Target, the DUF1883 domain-containing protein of Enterobacter bugandensis: MDNVVAEKLFLKENDGVRVNSNDRCAIFLLNDFELNSFISALKRGMLTPVYQSTPVEVFSPSSEIWNVVICFQGAARKIRFNMERIESLD

Starting nanobody, numbered sequentially along the chain: QVQLVESGGGLVQAGGSLRLSCAASRSTFTILTMGWYRQAPGKQRELVADITSGGSTNYADSVKGRFTIARDNAKNTAYLQMNSLKPEDTAVYYCNARLERGPPFLLWGQGTQVTVSS

Modelled complex:
Amino acid sequence: MDNVVAEKLFLKENDGVRVNSNDRCAIFLLNDFELNSFISALKRGMLTPVYQSTPVEVFSPSSEIWNVVICFQGAARKIRFNMERIESLD
Amino acid sequence: QVQLVESGGGLVQAGGSLRLSCAASRSTFTILTMGWYRQAPGKQRELVADITSGGSTNYADSVKGRFTIARDNAKNTAYLQMNSLKPEDTAVYYCNARLERGPPFLLWGQGTQVTVSS
Repeated sequence: MDNVVAEKLFLKENDGVRVNSNDRCAIFLLNDFELNSFISALKRGMLTPVYQSTPVEVFSPSSEIWNVVICFQGAARKIRFNMERIESLD
Repeated sequence: QVQLVESGGGLVQAGGSLRLSCAASRSTFTILTMGWYRQAPGKQRELVADITSGGSTNYADSVKGRFTIARDNAKNTAYLQMNSLKPEDTAVYYCNARLERGPPFLLWGQGTQVTVSS
């Protein structure tokens, strides 16, 4: 899967991740139980992200280690992106 | 696991009935819509019916009055009651769901064969 990037990251409840890119993308926070099934479904065409123009943000529903999965549409010839952490002050 | 488990297909005589089921695995994802598409050999996949979490339904014209979609949110399960079946209803029926936790995504079942004999 060439248009998918995954990284483990601890996020407190209500912390988030922001992605900026030259390509449309979707960000998913997945625990370990969800990850393999998600990636498998994505590779087999059984799961289709709904891609959005950046910035795209997602916020953690609980304090834990997440698999941050970024799915790019793949329209850009070279995908460039950055990922920023968003900290909740609360 | 992030998946849809389909059941209920089979062979039935014209005028008969079948009930399809589609269960989404337990997860923290919010299930916005659930429904079915169908695809006959040599044809494009077409929407049959869908239902929102609030119970709003949508049906293809070809099935209105014969098919009923329902949803049990507690079980993450949708049901398609197919009555007065016709040979032209013969197709592979694919469960579909729109989910979100952050950006939305679509899940598809593996498909279940429905065959209506004359």

All structures and changes in binding described here were predicted, and none was measured.

## Variant 1: F105L

Phe105, in the binder's CDR3, lay against the target's Phe28, Phe38 and Leu47, and F105L replaced its ring with a smaller branched side chain. The variant came out far behind the starting design, the first baseline, in the prediction. No reliable complex was modelled. Leucine is also hydrophobic, so the ring's size or flat shape probably mattered.

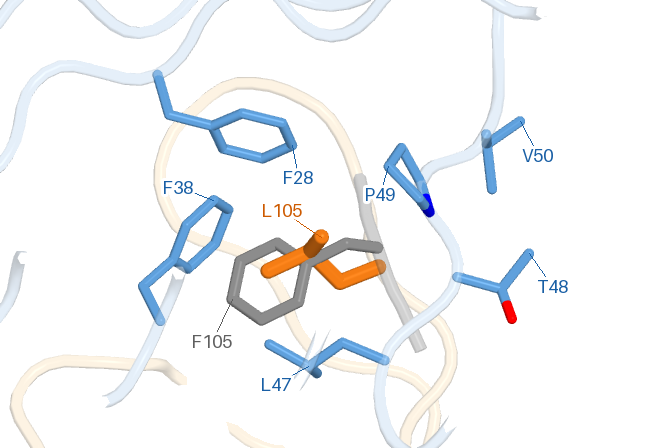
F105L, with the old side chain gray, the new one orange and the target's residues, including Phe28, Phe38 and Leu47, blue. In every panel, a dashed line is a polar contact in that particular model; the text counts only contacts that most of the models share.

## Variant 2: P104N/F105A

P104N/F105A cut the same ring back to a methyl group and replaced neighbouring Pro104, which rested on the target's Val50 and shared a backbone hydrogen bond with it. The pair ranked far worse, with no dependable placement on the target. Lost hydrophobic bulk or a looser loop could each have been responsible.

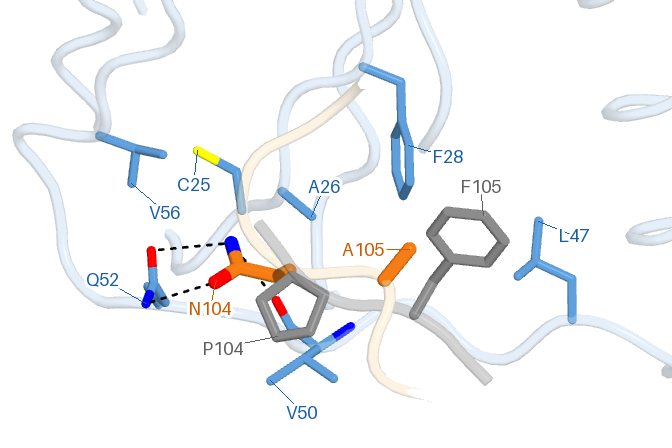
P104N/F105A near the target's Phe28, Leu47 and Val50.

## Variant 3: R98D

R98D reversed the charge of a CDR3 residue that only grazed the target's Val50. In the prediction it fell far behind, and its binding mode was uncertain. So faint a contact does not explain the loss, though aspartate may have unsettled the base of the loop.

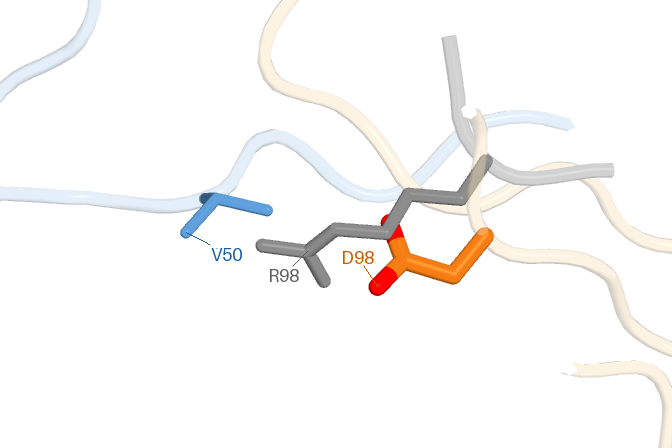
R98D beside the target's Val50.

## Variant 4: R101P/L107K

R101P/L107K changed two CDR3 residues. Arg101 formed a salt bridge with the target's Glu34, hydrogen-bonded to its Leu29 backbone and leaned on its Trp66, while Leu107 touched the target's Leu47. This variant ranked far worse and yielded no trustworthy complex. Proline cannot supply arginine's charge or hydrogen-bond donors, and lysine is a poor partner for leucine, so either mutation may have hurt.

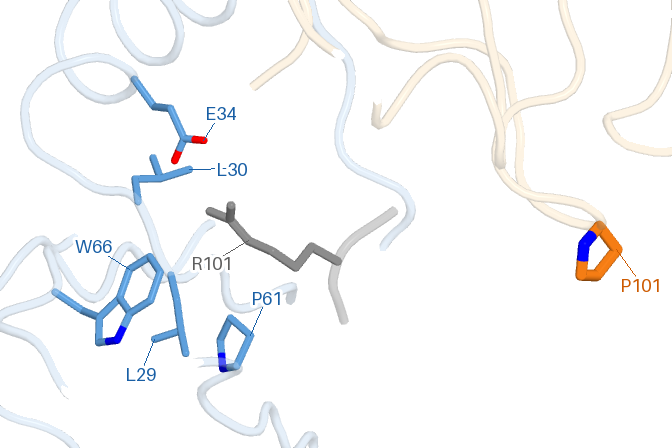
R101P, overlaid on the baseline pose, with the target's Leu29, Glu34 and Trp66.

## Variant 5: P103I/P104L

P103I/P104L put larger hydrophobic residues in place of consecutive prolines, the first against the target's Ala26 and Ile27, the second against its Val50. The prediction placed it far behind, without settling on a pose. Proline restricts the backbone, and removing both may have cost the loop its shape.

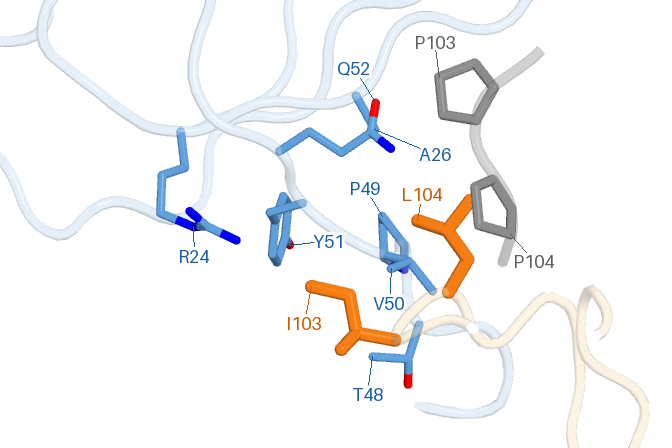
P103I/P104L, overlaid on the baseline pose, near the target's Ala26 and Val50.

## Variant 6: R98L/P103N

R98L/P103N replaced the arginine that brushed the target's Val50 and the proline that met its Ala26 and Ile27. The variant came out ahead in the prediction and became the baseline. Leu98 still only skimmed Val50, whereas Asn103 touched the target's Ala26 and Phe28 and hydrogen-bonded to its Ile27 backbone. Unlike proline, asparagine can donate a hydrogen bond to an exposed strand, a plausible benefit, although neither mutation was tested alone.

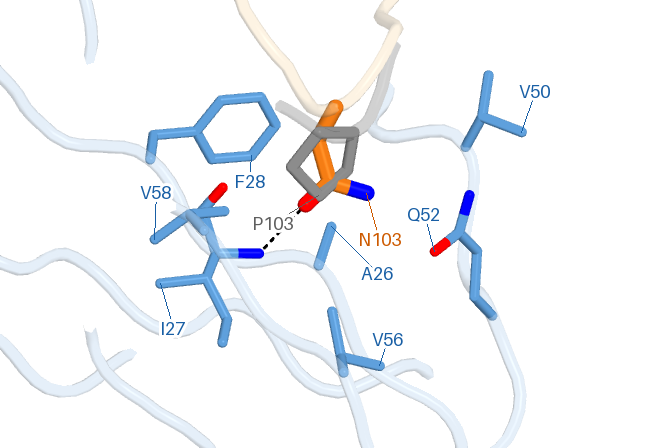
P103N with the target's Ala26, Ile27 and Phe28.

## Variant 7: N103I/P104I

N103I/P104I removed that asparagine, bonded to the target's Ile27, together with the proline on its Val50. It ranked far worse, and the nanobody could not be placed with confidence. Isoleucine has no polar side-chain group, and consecutive beta-branched residues may also have fitted this bend poorly.

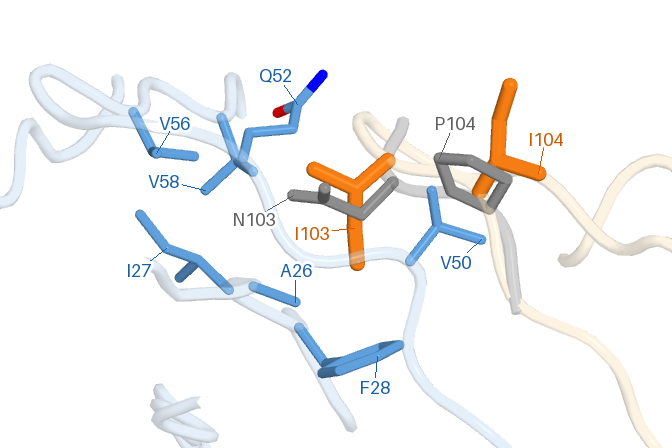
N103I/P104I near the target's Ile27, Phe28 and Val50.

## Variant 8: F105L

F105L was applied to the new baseline, where Phe105 contacted the target's Phe28 and Leu47. It came out behind in the prediction, though by less than before. Leu105 reached Phe28 and Phe38 but not Leu47. Elsewhere, the binder's Asn103 gained packing on the target's Ile27, and the binder's Phe29 lost touch with Glu34. Leucine appeared to fill the hydrophobic patch only in part.

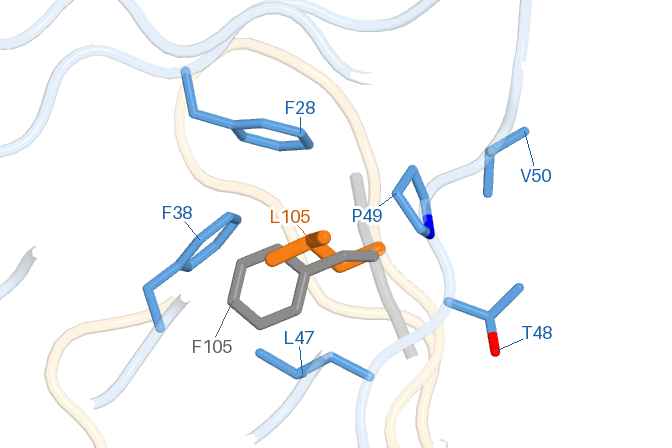
F105L among the target's Phe28, Phe38 and Leu47.

## Variant 9: F105T

F105T put a small hydroxyl-bearing residue where the ring met the target's Phe28 and Leu47. Far behind in the prediction, it produced no convincing complex. Threonine was probably too short and too polar for these neighbours.

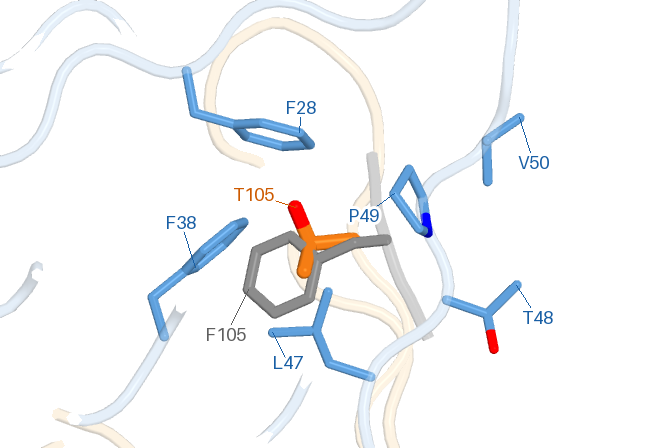
F105T, overlaid on the baseline pose, with the target's Phe28, Phe38 and Leu47.

## Variant 10: F105Q

F105Q offered the target's Phe28 and Leu47 a longer polar side chain in place of the ring. It too ranked far worse, with an unresolved binding mode. Burying an amide means stripping it of water, a cost that nonpolar surroundings were unlikely to repay.

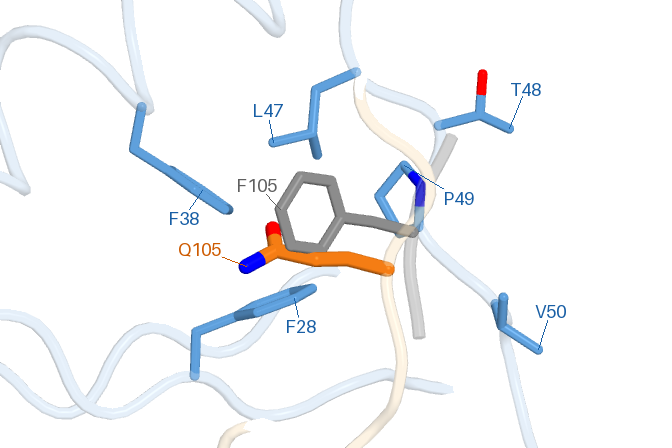
F105Q facing the target's Phe28, Phe38 and Leu47.

## Variant 11: F105V

F105V swapped the ring on the target's Phe28 and Leu47 for a compact hydrophobic group. The prediction put it far behind. Val105 kept both partners and added the target's Thr48 and Pro49, but other contacts shifted. The binder's Asn103 gained backbone bonding and packing with Ile27, its Phe29 moved from Glu34 to Phe38, and its Arg101 lost the hydrogen bond to Leu29. Touching more target residues apparently did not make up for the missing volume.

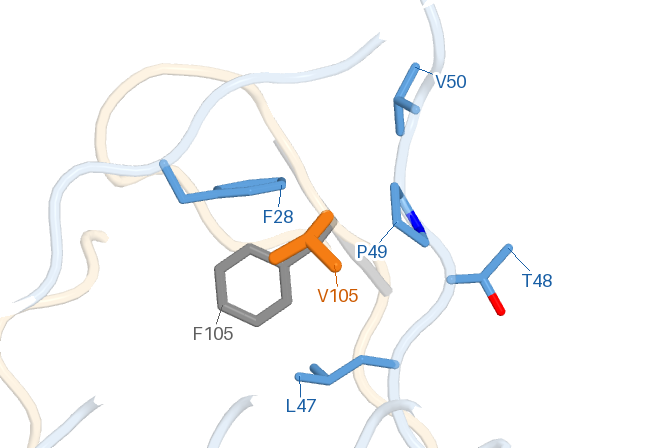
F105V with the target's Phe28, Leu47, Thr48 and Pro49.

## Variant 12: N103L/L106F

N103L/L106F altered Asn103, which touched the target's Ala26 and Phe28 and bonded to Ile27, and Leu106, whose backbone paired with the target's Thr48. The combination ranked far worse. Phe106 kept that pairing and reached the target's Val50, and the binder's Trp108 gained a hydrogen bond to Thr48. Leu103, however, only rested on Ile27, making the lost polar contact the likelier cause.

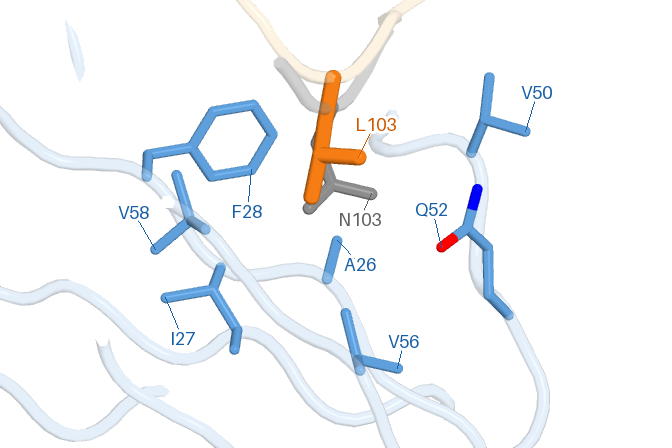
N103L beside the target's Ala26, Ile27 and Phe28.

## Variant 13: S56R

S56R introduced a long, positively charged side chain in CDR2, where Ser56 had no lasting contact with the target. The variant ranked better and was carried forward as the baseline. Arg56 made no stable contact either, so the contacts leave this gain unexplained.

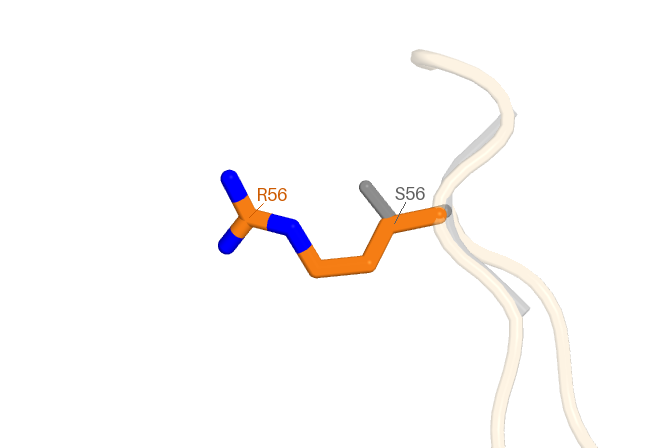
S56R, with no target residue near enough to be drawn.

## Variant 14: N103L

N103L was now made alone. In this baseline Asn103 still touched the target's Ala26 and Phe28, but its hydrogen bond went to the Val50 backbone. The mutant came out far behind in the prediction. Leu103 lay against the target's Ala26 and Ile27 without a hydrogen bond. This isolated comparison suggested that the position suited a compact polar group able to reach target backbone better than a bulky hydrophobic one.

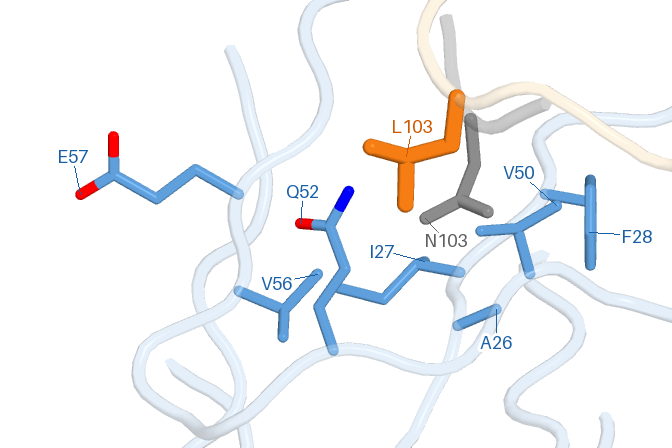
N103L near the target's Ala26, Ile27, Phe28 and Val50.

## Variant 15: F105V

F105V was repeated with Arg56 present, again removing the ring from the target's Phe28 and Leu47. Once more it ranked far worse. Valine touched the target's Phe28, Leu47, Thr48 and Pro49 as before, supporting the idea that it was too small in either background.

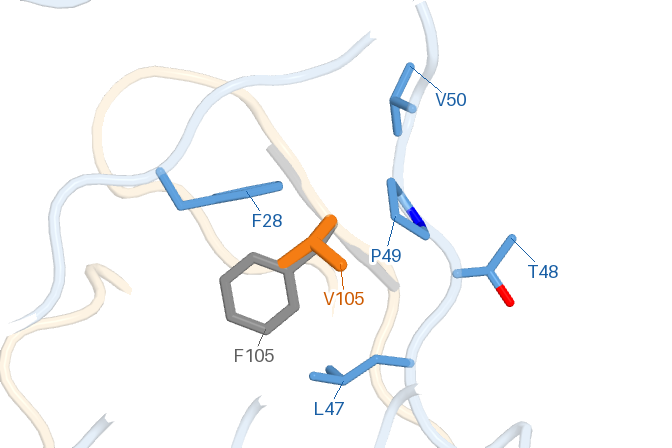
F105V against the target's Phe28, Leu47, Thr48 and Pro49.

## Variant 16: N103S/F105L

N103S/F105L shrank both the asparagine bonded to the target's Val50 and the phenylalanine on its Phe28 and Leu47. The pair came out behind in the prediction. Ser103 retained packing on Ala26 and Phe28 and hydrogen-bonded to the target's Ile27 backbone, while Leu105 touched Phe28, Phe38 and Leu47. The binder's Phe29 gained contact with Phe38, and its Arg101 gained Trp66 but lost the bond to Leu29. F105L alone had already been unfavourable, so serine may have been tolerated, though it was never isolated.

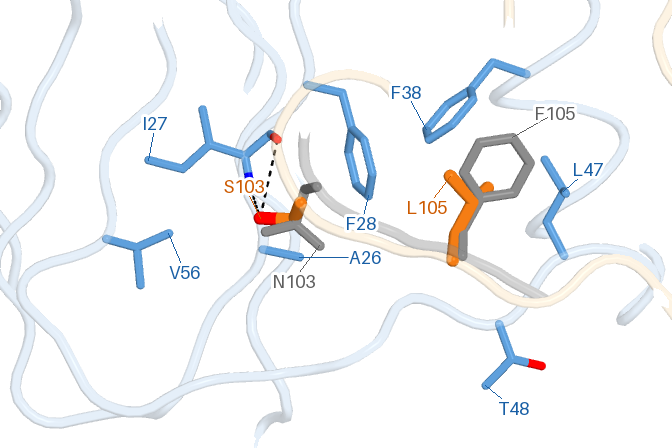
N103S/F105L with the target's Ala26, Ile27, Phe28, Phe38 and Leu47.

## Variant 17: P104S/F105D

P104S/F105D replaced the proline on the target's Val50 with serine and the ring on its Phe28 and Leu47 with aspartate. It ranked far worse, and no credible pose emerged. A negative charge in that hydrophobic patch would be costly, and serine may also have loosened the loop.

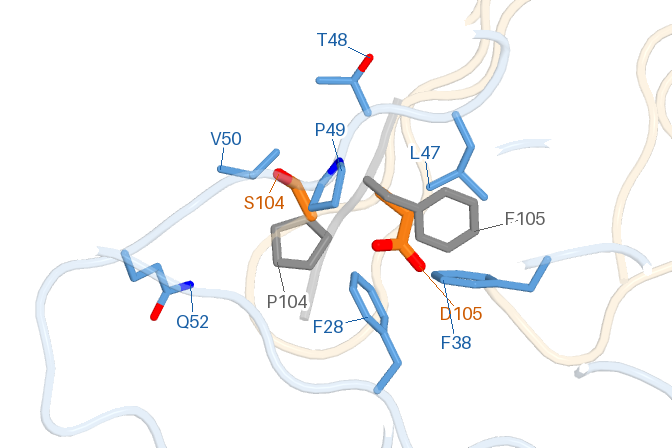
P104S/F105D, overlaid on the baseline pose, near the target's Phe28, Leu47 and Val50.

## Variant 18: I31V

I31V trimmed a methyl group from a CDR1 residue that had no persistent target contact. It came out ahead in the prediction and was kept. Val31 also stayed off the target, but the binder's Val2 gained packing on Ser37 and Phe38, and its Arg101 formed a backbone hydrogen bond with Leu29. Asn103 lost contact with the target's Phe28. The benefit was presumably indirect, perhaps a small resettling of the loops.

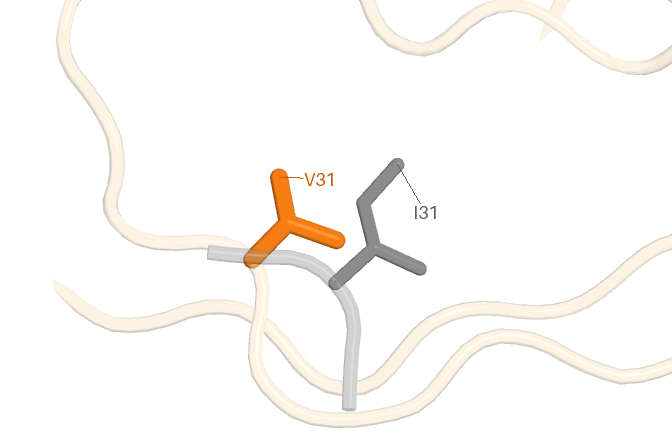
I31V, with no target residue within drawing range.

## The resulting design

The best design carried I31V/S56R/R98L/P103N and ranked far better than the start, with a confidently predicted interface.

Its sequence: QVQLVESGGGLVQAGGSLRLSCAASRSTFTVLTMGWYRQAPGKQRELVADITSGGRTNYADSVKGRFTIARDNAKNTAYLQMNSLKPEDTAVYYCNALLERGNPFLLWGQGTQVTVSS

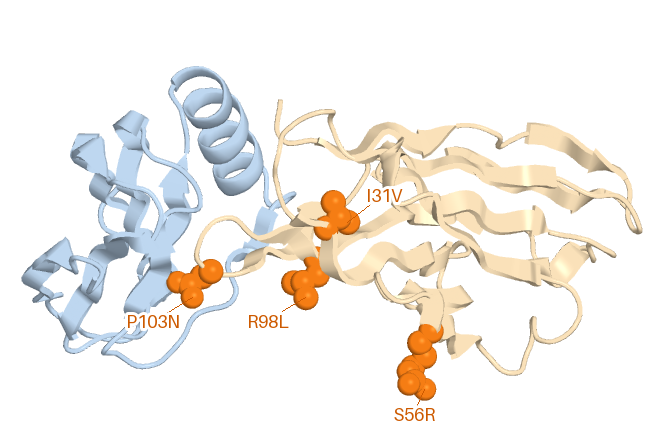
The final complex, with the target pale blue, the binder pale orange and the mutated side chains as orange spheres.

## What the target wants

The predictions favoured a CDR3 with a large aromatic residue at binder position 105, against the target's Phe28, Phe38 and Leu47. Leucine was the least damaging substitute, while valine and polar residues fared far worse. At binder position 103, beside the target's Ala26 and Ile27, they favoured asparagine, able to hydrogen-bond to backbone, over bulky hydrophobic residues.

The binder's Pro104, Leu106 and Trp108 paired through their backbones with the target's Val50, Thr48 and Met46, and Leu107 covered its Leu47. Arg101 supplied a positive charge for the target's Glu34 and hydrogen bonds to its Leu29. Keeping Arg101, Pro104 and Leu107 was the safer course, although they were only changed alongside other residues. Outside CDR3, the binder's Val2 met Ser37 and Phe38, its Phe29 met Leu30 and Glu34, and its Gln110 met Met46.

Away from the main contacts, the predictions favoured Val31 and Arg56 in the binder and accepted leucine at position 98. The changes they argued against most clearly were aspartate at 98, leucine at 103 and loss of the ring at 105.